# Side-chain swaps in a nanobody against a single-stranded DNA-binding protein

The target was a single-stranded DNA-binding protein from Piscirickettsiaceae: MTTTANNNQANFFNLHLTGLAYVNRMREVKPKKGNPFTSVTLAFLRGSSDDVEYTYVDCIVRGSDALSLLQQWQESISDQQKVLVTAKVGDIFPEAFEHNNKTYASIKGRLLTIDMMKVNGDLVFEAEKLSKTDYFKKQNPTVTLDPQDPELKTREAWLANVGYEQISDFEWKL

The starting nanobody, numbered sequentially along its chain, was: DVQLQASGGGSVQAGGSLRLSCVASQNVFDKLFAGWYRQVPGSQRERVALIIKNSPEYAGSVEGRFTISRDNAKNSIYLQMNNLKPEDSAVYYCRADFYGTYWGQGTQVTVSS

Predicted starting complex, target first:
Amino acid sequence: MTTTANNNQANFFNLHLTGLAYVNRMREVKPKKGNPFTSVTLAFLRGSSDDVEYTYVDCIVRGSDALSLLQQWQESISDQQKVLVTAKVGDIFPEAFEHNNKTYASIKGRLLTIDMMKVNGDLVFEAEKLSKTDYFKKQNPTVTLDPQDPELKTREAWLANVGYEQISDFEWKL
Amino acid sequence: DVQLQASGGGSVQAGGSLRLSCVASQNVFDKLFAGWYRQVPGSQRERVALIIKNSPEYAGSVEGRFTISRDNAKNSIYLQMNNLKPEDSAVYYCRADFYGTYWGQGTQVTVSS
């Protein structure tokens, strides 16, 4: 099956970190060259629930849905409320930096998704967990099939079975 | 290196009060996490009172009797301990987390019946 919908894999390797984290230090960054971007620090919970420790990940916010969600709750983050997320950070790498003659360690990355958010213990957002079929449908509301595909009939049968409607010889829609 | 200095321990009779202090060598208590733990010899260190962001949390055994507070201008946190009981006797440690975990050296609290 040929699709043009998945552009995330074309640009990055899949080195990801996922987990539960407190949102910290959200700010806009205005570089001298280029467009402003949003950065955030995520303090990921690790260890045991009886003696929690934190791994700090400094992120550029790249997922548009994640950015919108963080902006919606920006006042709570700035007001130092407990904002807890399940997040995926991509393209991670370690970085040591020095400040006031101390060496600090962090992980840098690109915040891709937020799947859940609680503010002061109250659930305010939760992403729907999708099957592979439902994920495909969300990413491909319209599908164009290759007329020369030797598996054409099999792909047509699958599209019909999962809820697509044929609108032309080789075009299908939800 | 970030240094945390705990103080204010001592001996009191049951029902008494003490106020613990912890001073940091640099600003670390207003970042993510600040707190107090305690340990009796031969036991695991246990959580007493924490501030996560601006939200205090307490162990059930001390809730209503202990109050954690923070003074960011002095790089300090405090633990006000009221209505002390013999089972509160322990070494009390302060803790901060910001790109690492930092512990104070401890201050002894002894509550006699």

Every structure and every verdict on binding here was computed rather than measured.

## CDR3 and CDR2 contacts

The first design changed binder Tyr99 to Phe. This CDR3 tyrosine lay against target Tyr56, Asp58, Phe97, Tyr104 and Ser106, and hydrogen-bonded to Asp58. With the swap made, the binder was predicted to bind far worse, and no reliable pose emerged. Phe keeps the ring and lacks only the hydroxyl, so the bond to Asp58 was probably important.

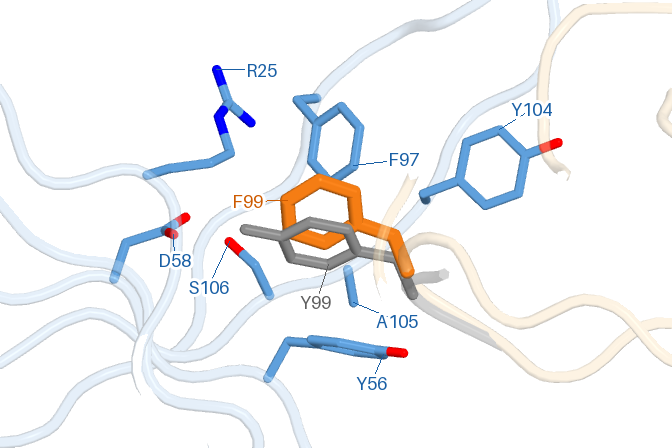
Binder Tyr99 to Phe near target Tyr56, Asp58 and Phe97, with the old side chain in gray, the new one in orange and target residues in blue. Here and below, any dashes link polar atoms that lie close in one sampled model; the description keeps to bonds found in a majority of the models.

Next came binder Glu57 to Asp, in CDR2, where the glutamate formed a salt bridge with target Lys82. Following this swap, the binder was expected to bind less tightly than the parent sequence. Asp57 had no lasting contact with the target, and binder Gln26 moved its hydrogen bond from target Tyr104 to Asn100. Asp has the same charge but is one carbon shorter, which likely left Lys82 out of reach.

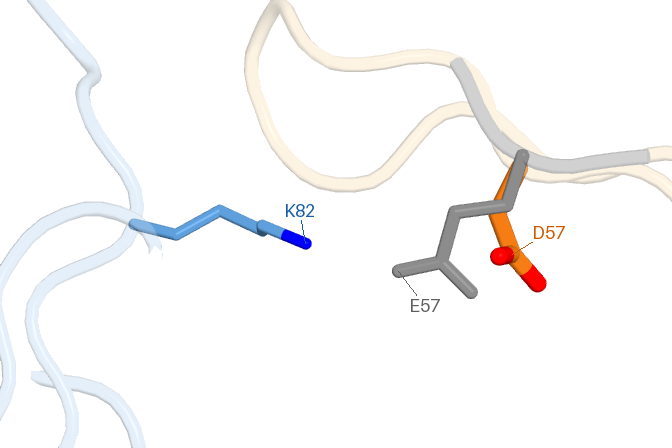
Binder Glu57 to Asp, shown with target Lys82.

Also in CDR2, binder Lys53 went to Asn. The lysine hydrogen-bonded to target Asn24 and rested on Gln80, Gln81 and Lys82. The variant was modelled as engaging the target less strongly than the parent sequence did. Asn53 kept the bond to Asn24 and the contact with Gln80, and bonded to the backbone of Gln81, but no longer packed against Gln81 or Lys82. Lysine's long hydrocarbon stem may have mattered more than polar bonding here.

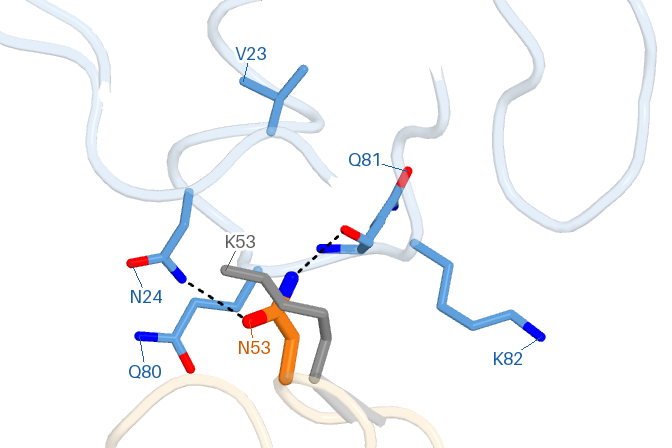
Binder Lys53 to Asn, with target Asn24, Gln80, Gln81 and Lys82.

Another design changed binder Asp97 to Val in CDR3. The aspartate sat against target Tyr54, and its backbone hydrogen-bonded to target Tyr56. With Val present, the predicted hold on the target stayed about the same, and the parent sequence was kept. Val97 packed against both tyrosines, binder Arg95 gained a salt bridge with target Glu53, and binder Gln26 again traded target Tyr104 for Asn100. The negative charge seemed dispensable in this setting.

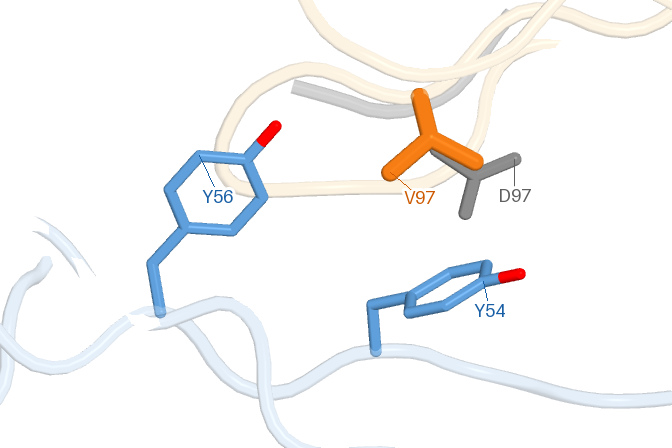
Binder Asp97 to Val, beside target Tyr54 and Tyr56.

Nearby, binder Arg95 was swapped to Leu. The arginine made a salt bridge with target Asp51 and a hydrogen bond to the backbone of Val52. The prediction flagged a possible large loss of affinity, with no dependable pose for the complex. Leu is shorter, uncharged and has no side-chain hydrogen-bond donor, so it presumably could not serve this acidic target loop.

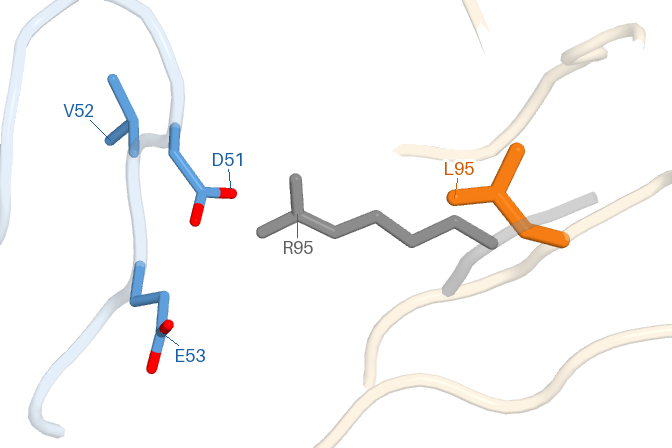
Binder Arg95 to Leu, with target Asp51, Val52 and Glu53.

The following design changed binder Tyr99 to Met, replacing the side chain that bonded to target Asp58 among the aromatic rings. If this swap was made, predicted binding was far worse, and the binder could not be placed with confidence. Met offers flexible hydrophobic bulk but, like Phe, no hydroxyl, which again pointed to the bond with Asp58.

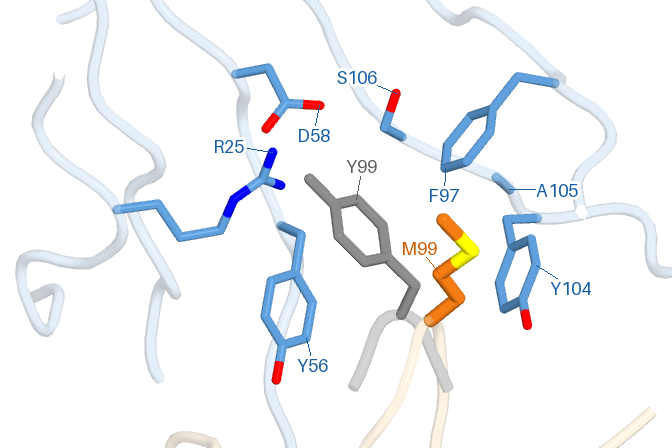
Binder Tyr99 to Met, laid onto the earlier design's pose, near target Tyr56, Asp58, Phe97 and Tyr104.

## CDR1 against the target's strands

In CDR1, binder Leu32 was changed to Tyr. The leucine nestled against target Tyr22, Ala43, Tyr54 and Tyr56, a largely hydrophobic patch on the strands. Following the swap, the binder was predicted to bind much less tightly, and no trustworthy pose was found. Either the larger ring or its polar hydroxyl could have been hard to accommodate.

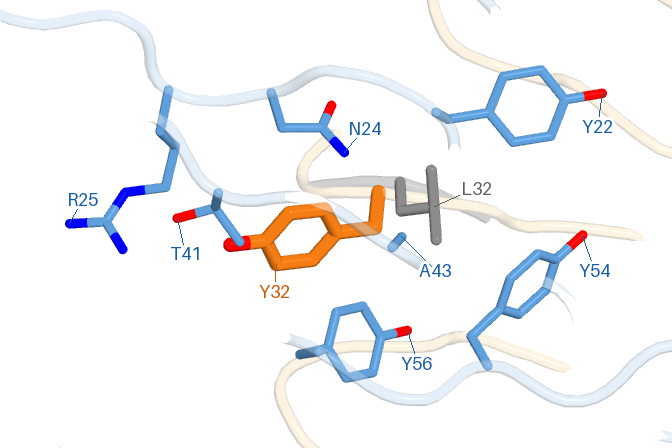
Binder Leu32 to Tyr, with target Tyr22, Ala43, Tyr54 and Tyr56.

Binder Leu32 to Phe put a different side chain against that same patch. This variant was computed to engage the target more strongly, and it became the parent sequence. Phe32 kept the leucine's partners and also reached target Asn24. Binder Asp97 gained a hydrogen bond to target Tyr56, binder Tyr99 bonded to target Thr41, and binder Phe98 met target Arg25. Binder Gln26 and Tyr99 lost touch with target Tyr104, and the salt bridge from binder Arg95 to target Asp51 disappeared, so that bridge was apparently not essential. The ring likely filled the patch more fully, which suggested that Tyr's problem had been its hydroxyl.

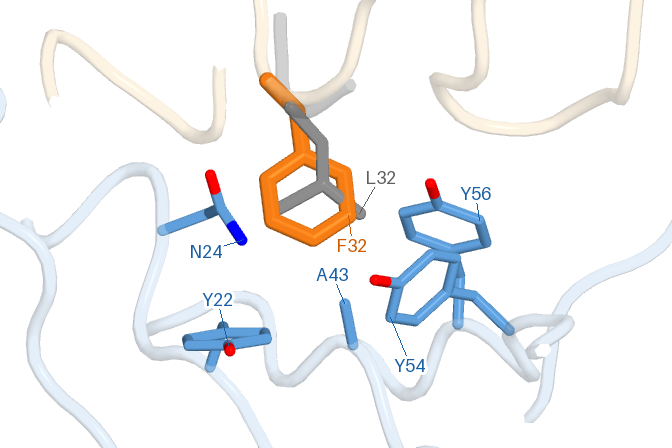
Binder Leu32 to Phe, with target Tyr22, Asn24, Ala43, Tyr54 and Tyr56.

The next design took binder Phe32 to Val, removing the ring that spanned target Tyr22, Asn24, Ala43, Tyr54 and Tyr56. With Val present, the binder's hold was expected to loosen sharply. Val32 still touched Asn24, Ala43 and Tyr56, but not Tyr22 or Tyr54. The newly gained bonds from binder Asp97 and Tyr99 also went, while binder Phe98 shifted to target His99 and Tyr104. Valine was probably too small to span the patch.

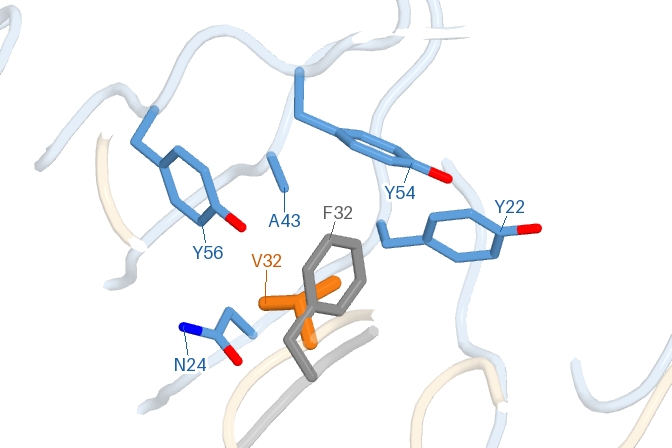
Binder Phe32 to Val, with target Tyr22, Asn24, Ala43, Tyr54 and Tyr56.

## CDR3 and CDR1 around target Tyr56

Binder Gly100, in CDR3, was swapped to Pro. The glycine only grazed target Tyr56. This swap was flagged for a possible large drop in predicted affinity, and it gave no convincing pose. So faint a contact could not explain the result. Proline restricts the backbone and removes its amide hydrogen, which may have distorted the loop right beside binder Tyr99.

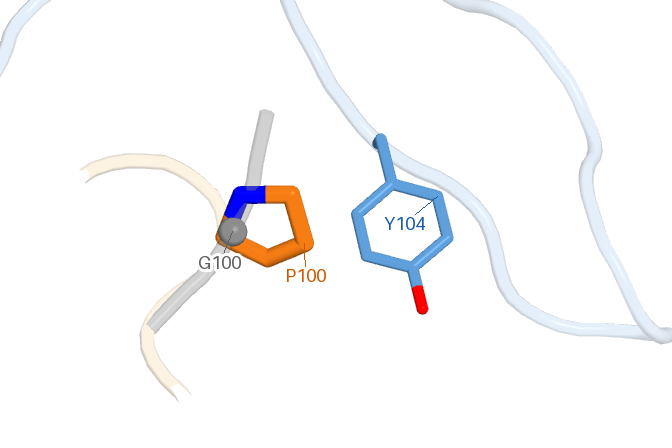
Binder Gly100 to Pro, laid onto the earlier design's pose, with target Tyr104.

Binder Tyr99 to Phe was then tried with Phe32 in place. Here the tyrosine hydrogen-bonded to target Thr41 and Asp58, and also packed against Tyr56, Phe97 and Ser106. With the swap made, the binder was predicted to bind far worse, once more without a reliable pose. The improvement in CDR1 evidently did not make the hydroxyl expendable.

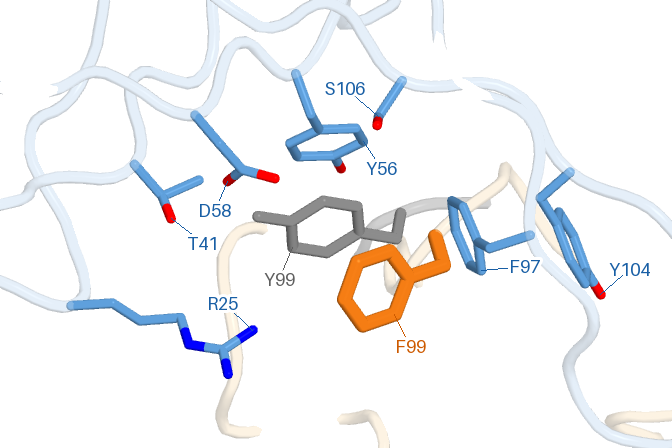
Binder Tyr99 to Phe, with target Thr41, Tyr56, Asp58, Phe97 and Ser106.

Another design changed binder Phe32 to Met, again replacing the ring on the patch around target Ala43. Following this swap, modelled binding was less tight than for the parent sequence. Met32 reached target Tyr22 and Tyr54 but missed Asn24, Ala43 and Tyr56. Binder Tyr99 lost target Thr41 and binder Phe98 lost target Arg25, though binder Lys53 picked up target Lys82. A slim, flexible chain seemed to cover this surface less well than a flat ring.

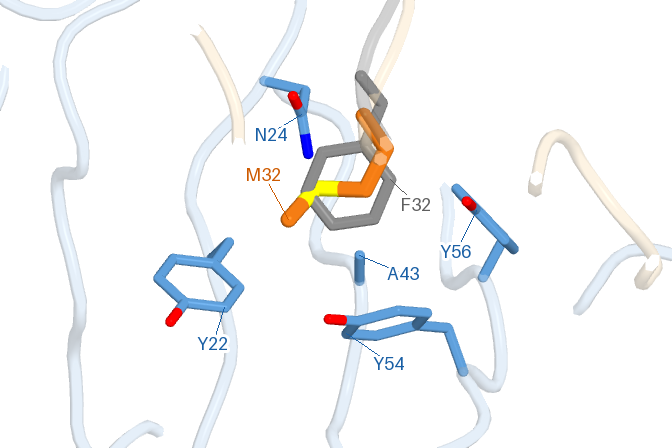
Binder Phe32 to Met, with target Tyr22, Asn24, Ala43, Tyr54 and Tyr56.

## CDR2 around target Gln80 and Lys82

Binder Asn54 was swapped to Val. The asparagine hydrogen-bonded to the backbone of target Asp79, packed against Gln80 and shared a backbone-to-backbone bond with it. The variant was predicted to engage the target much less strongly than the parent sequence did. Val54 preserved the contacts with Gln80 but lost the bond to Asp79. That side-chain bond likely helped anchor CDR2, although a branched residue may also have strained the loop.

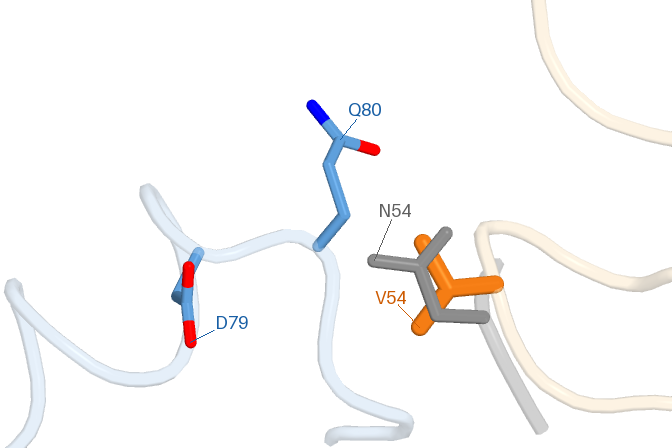
Binder Asn54 to Val, with target Asp79 and Gln80.

Next door, binder Lys53 went to Leu. In the parent sequence, the lysine hydrogen-bonded to target Asn24 and Gln80 and lay along Gln80 and Gln81. With Leu present, the computed hold on the target tightened, and this design became the parent sequence. Leu53 packed against Asn24, Gln80 and Gln81 without hydrogen bonds. The backbone of binder Lys31 bonded to target Asn24, and binder Tyr99 and Tyr102 met target Tyr104 and Lys102, respectively, while the contacts with target Arg25 and Thr41 dropped away. Together with the Asn result, this suggested that the position rewarded nonpolar bulk, even among polar neighbours.

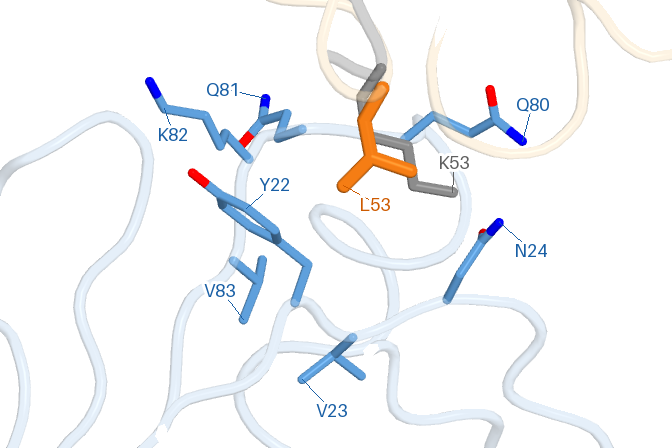
Binder Lys53 to Leu, with target Asn24, Gln80, Gln81 and Lys82.

Then came binder Ile52 to Asp. The isoleucine rested on target Tyr22 and Lys82. The prediction flagged a possible steep loss of affinity, and no credible pose was obtained. Although an acid might in principle pair with Lys82, the swap probably gave up hydrophobic packing and pushed a charge against the ring of Tyr22.

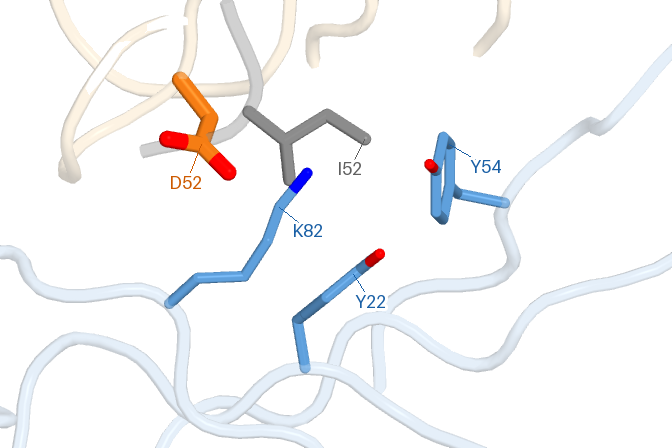
Binder Ile52 to Asp, with target Tyr22, Tyr54 and Lys82.

## CDR3 and CDR1 along the target's aromatic face

One design combined binder Gly100 to Glu with binder Tyr102 to Leu. The glycine had only brushed target Tyr56, and the tyrosine had leaned on target Lys102. With both swaps made, the binder was predicted to bind better, and the pair was carried into the parent sequence. Glu100 formed a salt bridge with target Lys102 and packed against target Tyr104. Leu102 made no persistent contact, and binder Asp97 left target Tyr54. The salt bridge was a plausible source of the gain, but neither swap was tested alone, so neither could be given the credit.

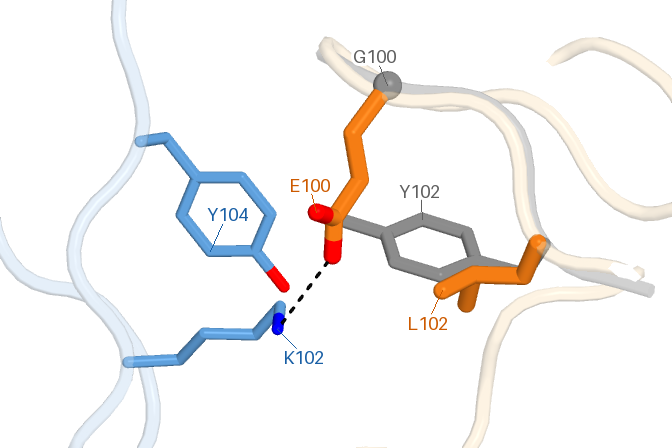
Binder Gly100 to Glu and Tyr102 to Leu, with target Lys102 and Tyr104.

Another paired binder Gln26 to Tyr with binder Asp97 to Trp. The glutamine hydrogen-bonded to target Asn100, while the aspartate touched target Tyr56 and bonded to it through both side chain and backbone. Following these swaps, the binder was expected to bind less tightly, so the parent sequence stayed. Tyr26 packed against target His99 and Asn100. Trp97 kept the backbone bond to Tyr56, bonded to the backbone of target Val52, and lay against Glu53 and Tyr54. Meanwhile, binder Phe32 left target Tyr22, Ala43 and Tyr54 for Arg25, and binder Phe33 moved onto Tyr22 and Ala43. Displacing Phe32 may have outweighed the new contacts, but the effects of the two swaps could not be separated.

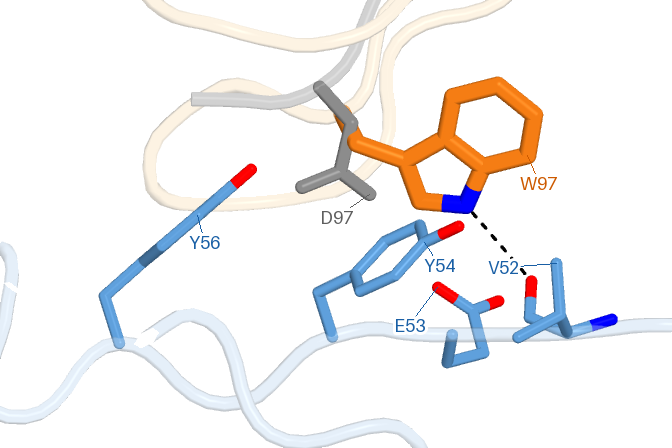
Binder Asp97 to Trp, with target Val52, Glu53, Tyr54 and Tyr56.

## The whole interface

The best design overall carried Leu32 to Phe, Lys53 to Leu, Gly100 to Glu and Tyr102 to Leu. It was predicted to bind far better than the starting nanobody, with a confidently modelled interface.

Its sequence was: DVQLQASGGGSVQAGGSLRLSCVASQNVFDKFFAGWYRQVPGSQRERVALIILNSPEYAGSVEGRFTISRDNAKNSIYLQMNNLKPEDSAVYYCRADFYETLWGQGTQVTVSS

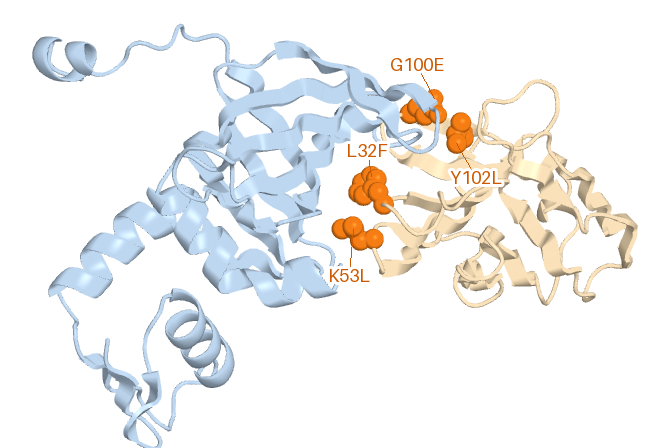
The whole final complex, with the target in pale blue, the binder in pale orange and the side chains that differ from the start as orange spheres.

The predictions favored two aromatic anchors on the binder. Position 99 called for Tyr, with its ring among the target's aromatics and its hydroxyl at target Asp58. Position 32 did best with Phe on target Tyr22, Ala43, Tyr54 and Tyr56, where Leu and Met were weaker and Val and Tyr much weaker.

In CDR2, they favored hydrophobic residues at 52 and 53, Asn54 for the backbone of target Asp79, and the reach of Glu57 for target Lys82. In CDR3, they favored keeping Arg95 by the backbone of target Val52, tolerated Val at 97 in the starting sequence, and preferred Glu100, facing target Lys102, together with Leu102.

The swaps to avoid, by these predictions, were those that removed the hydroxyl at binder position 99, put an acid at 52, a short polar residue at 53 or proline at 100, shortened the acid at 57, made 54 or 95 nonpolar, or combined Tyr26 with Trp97.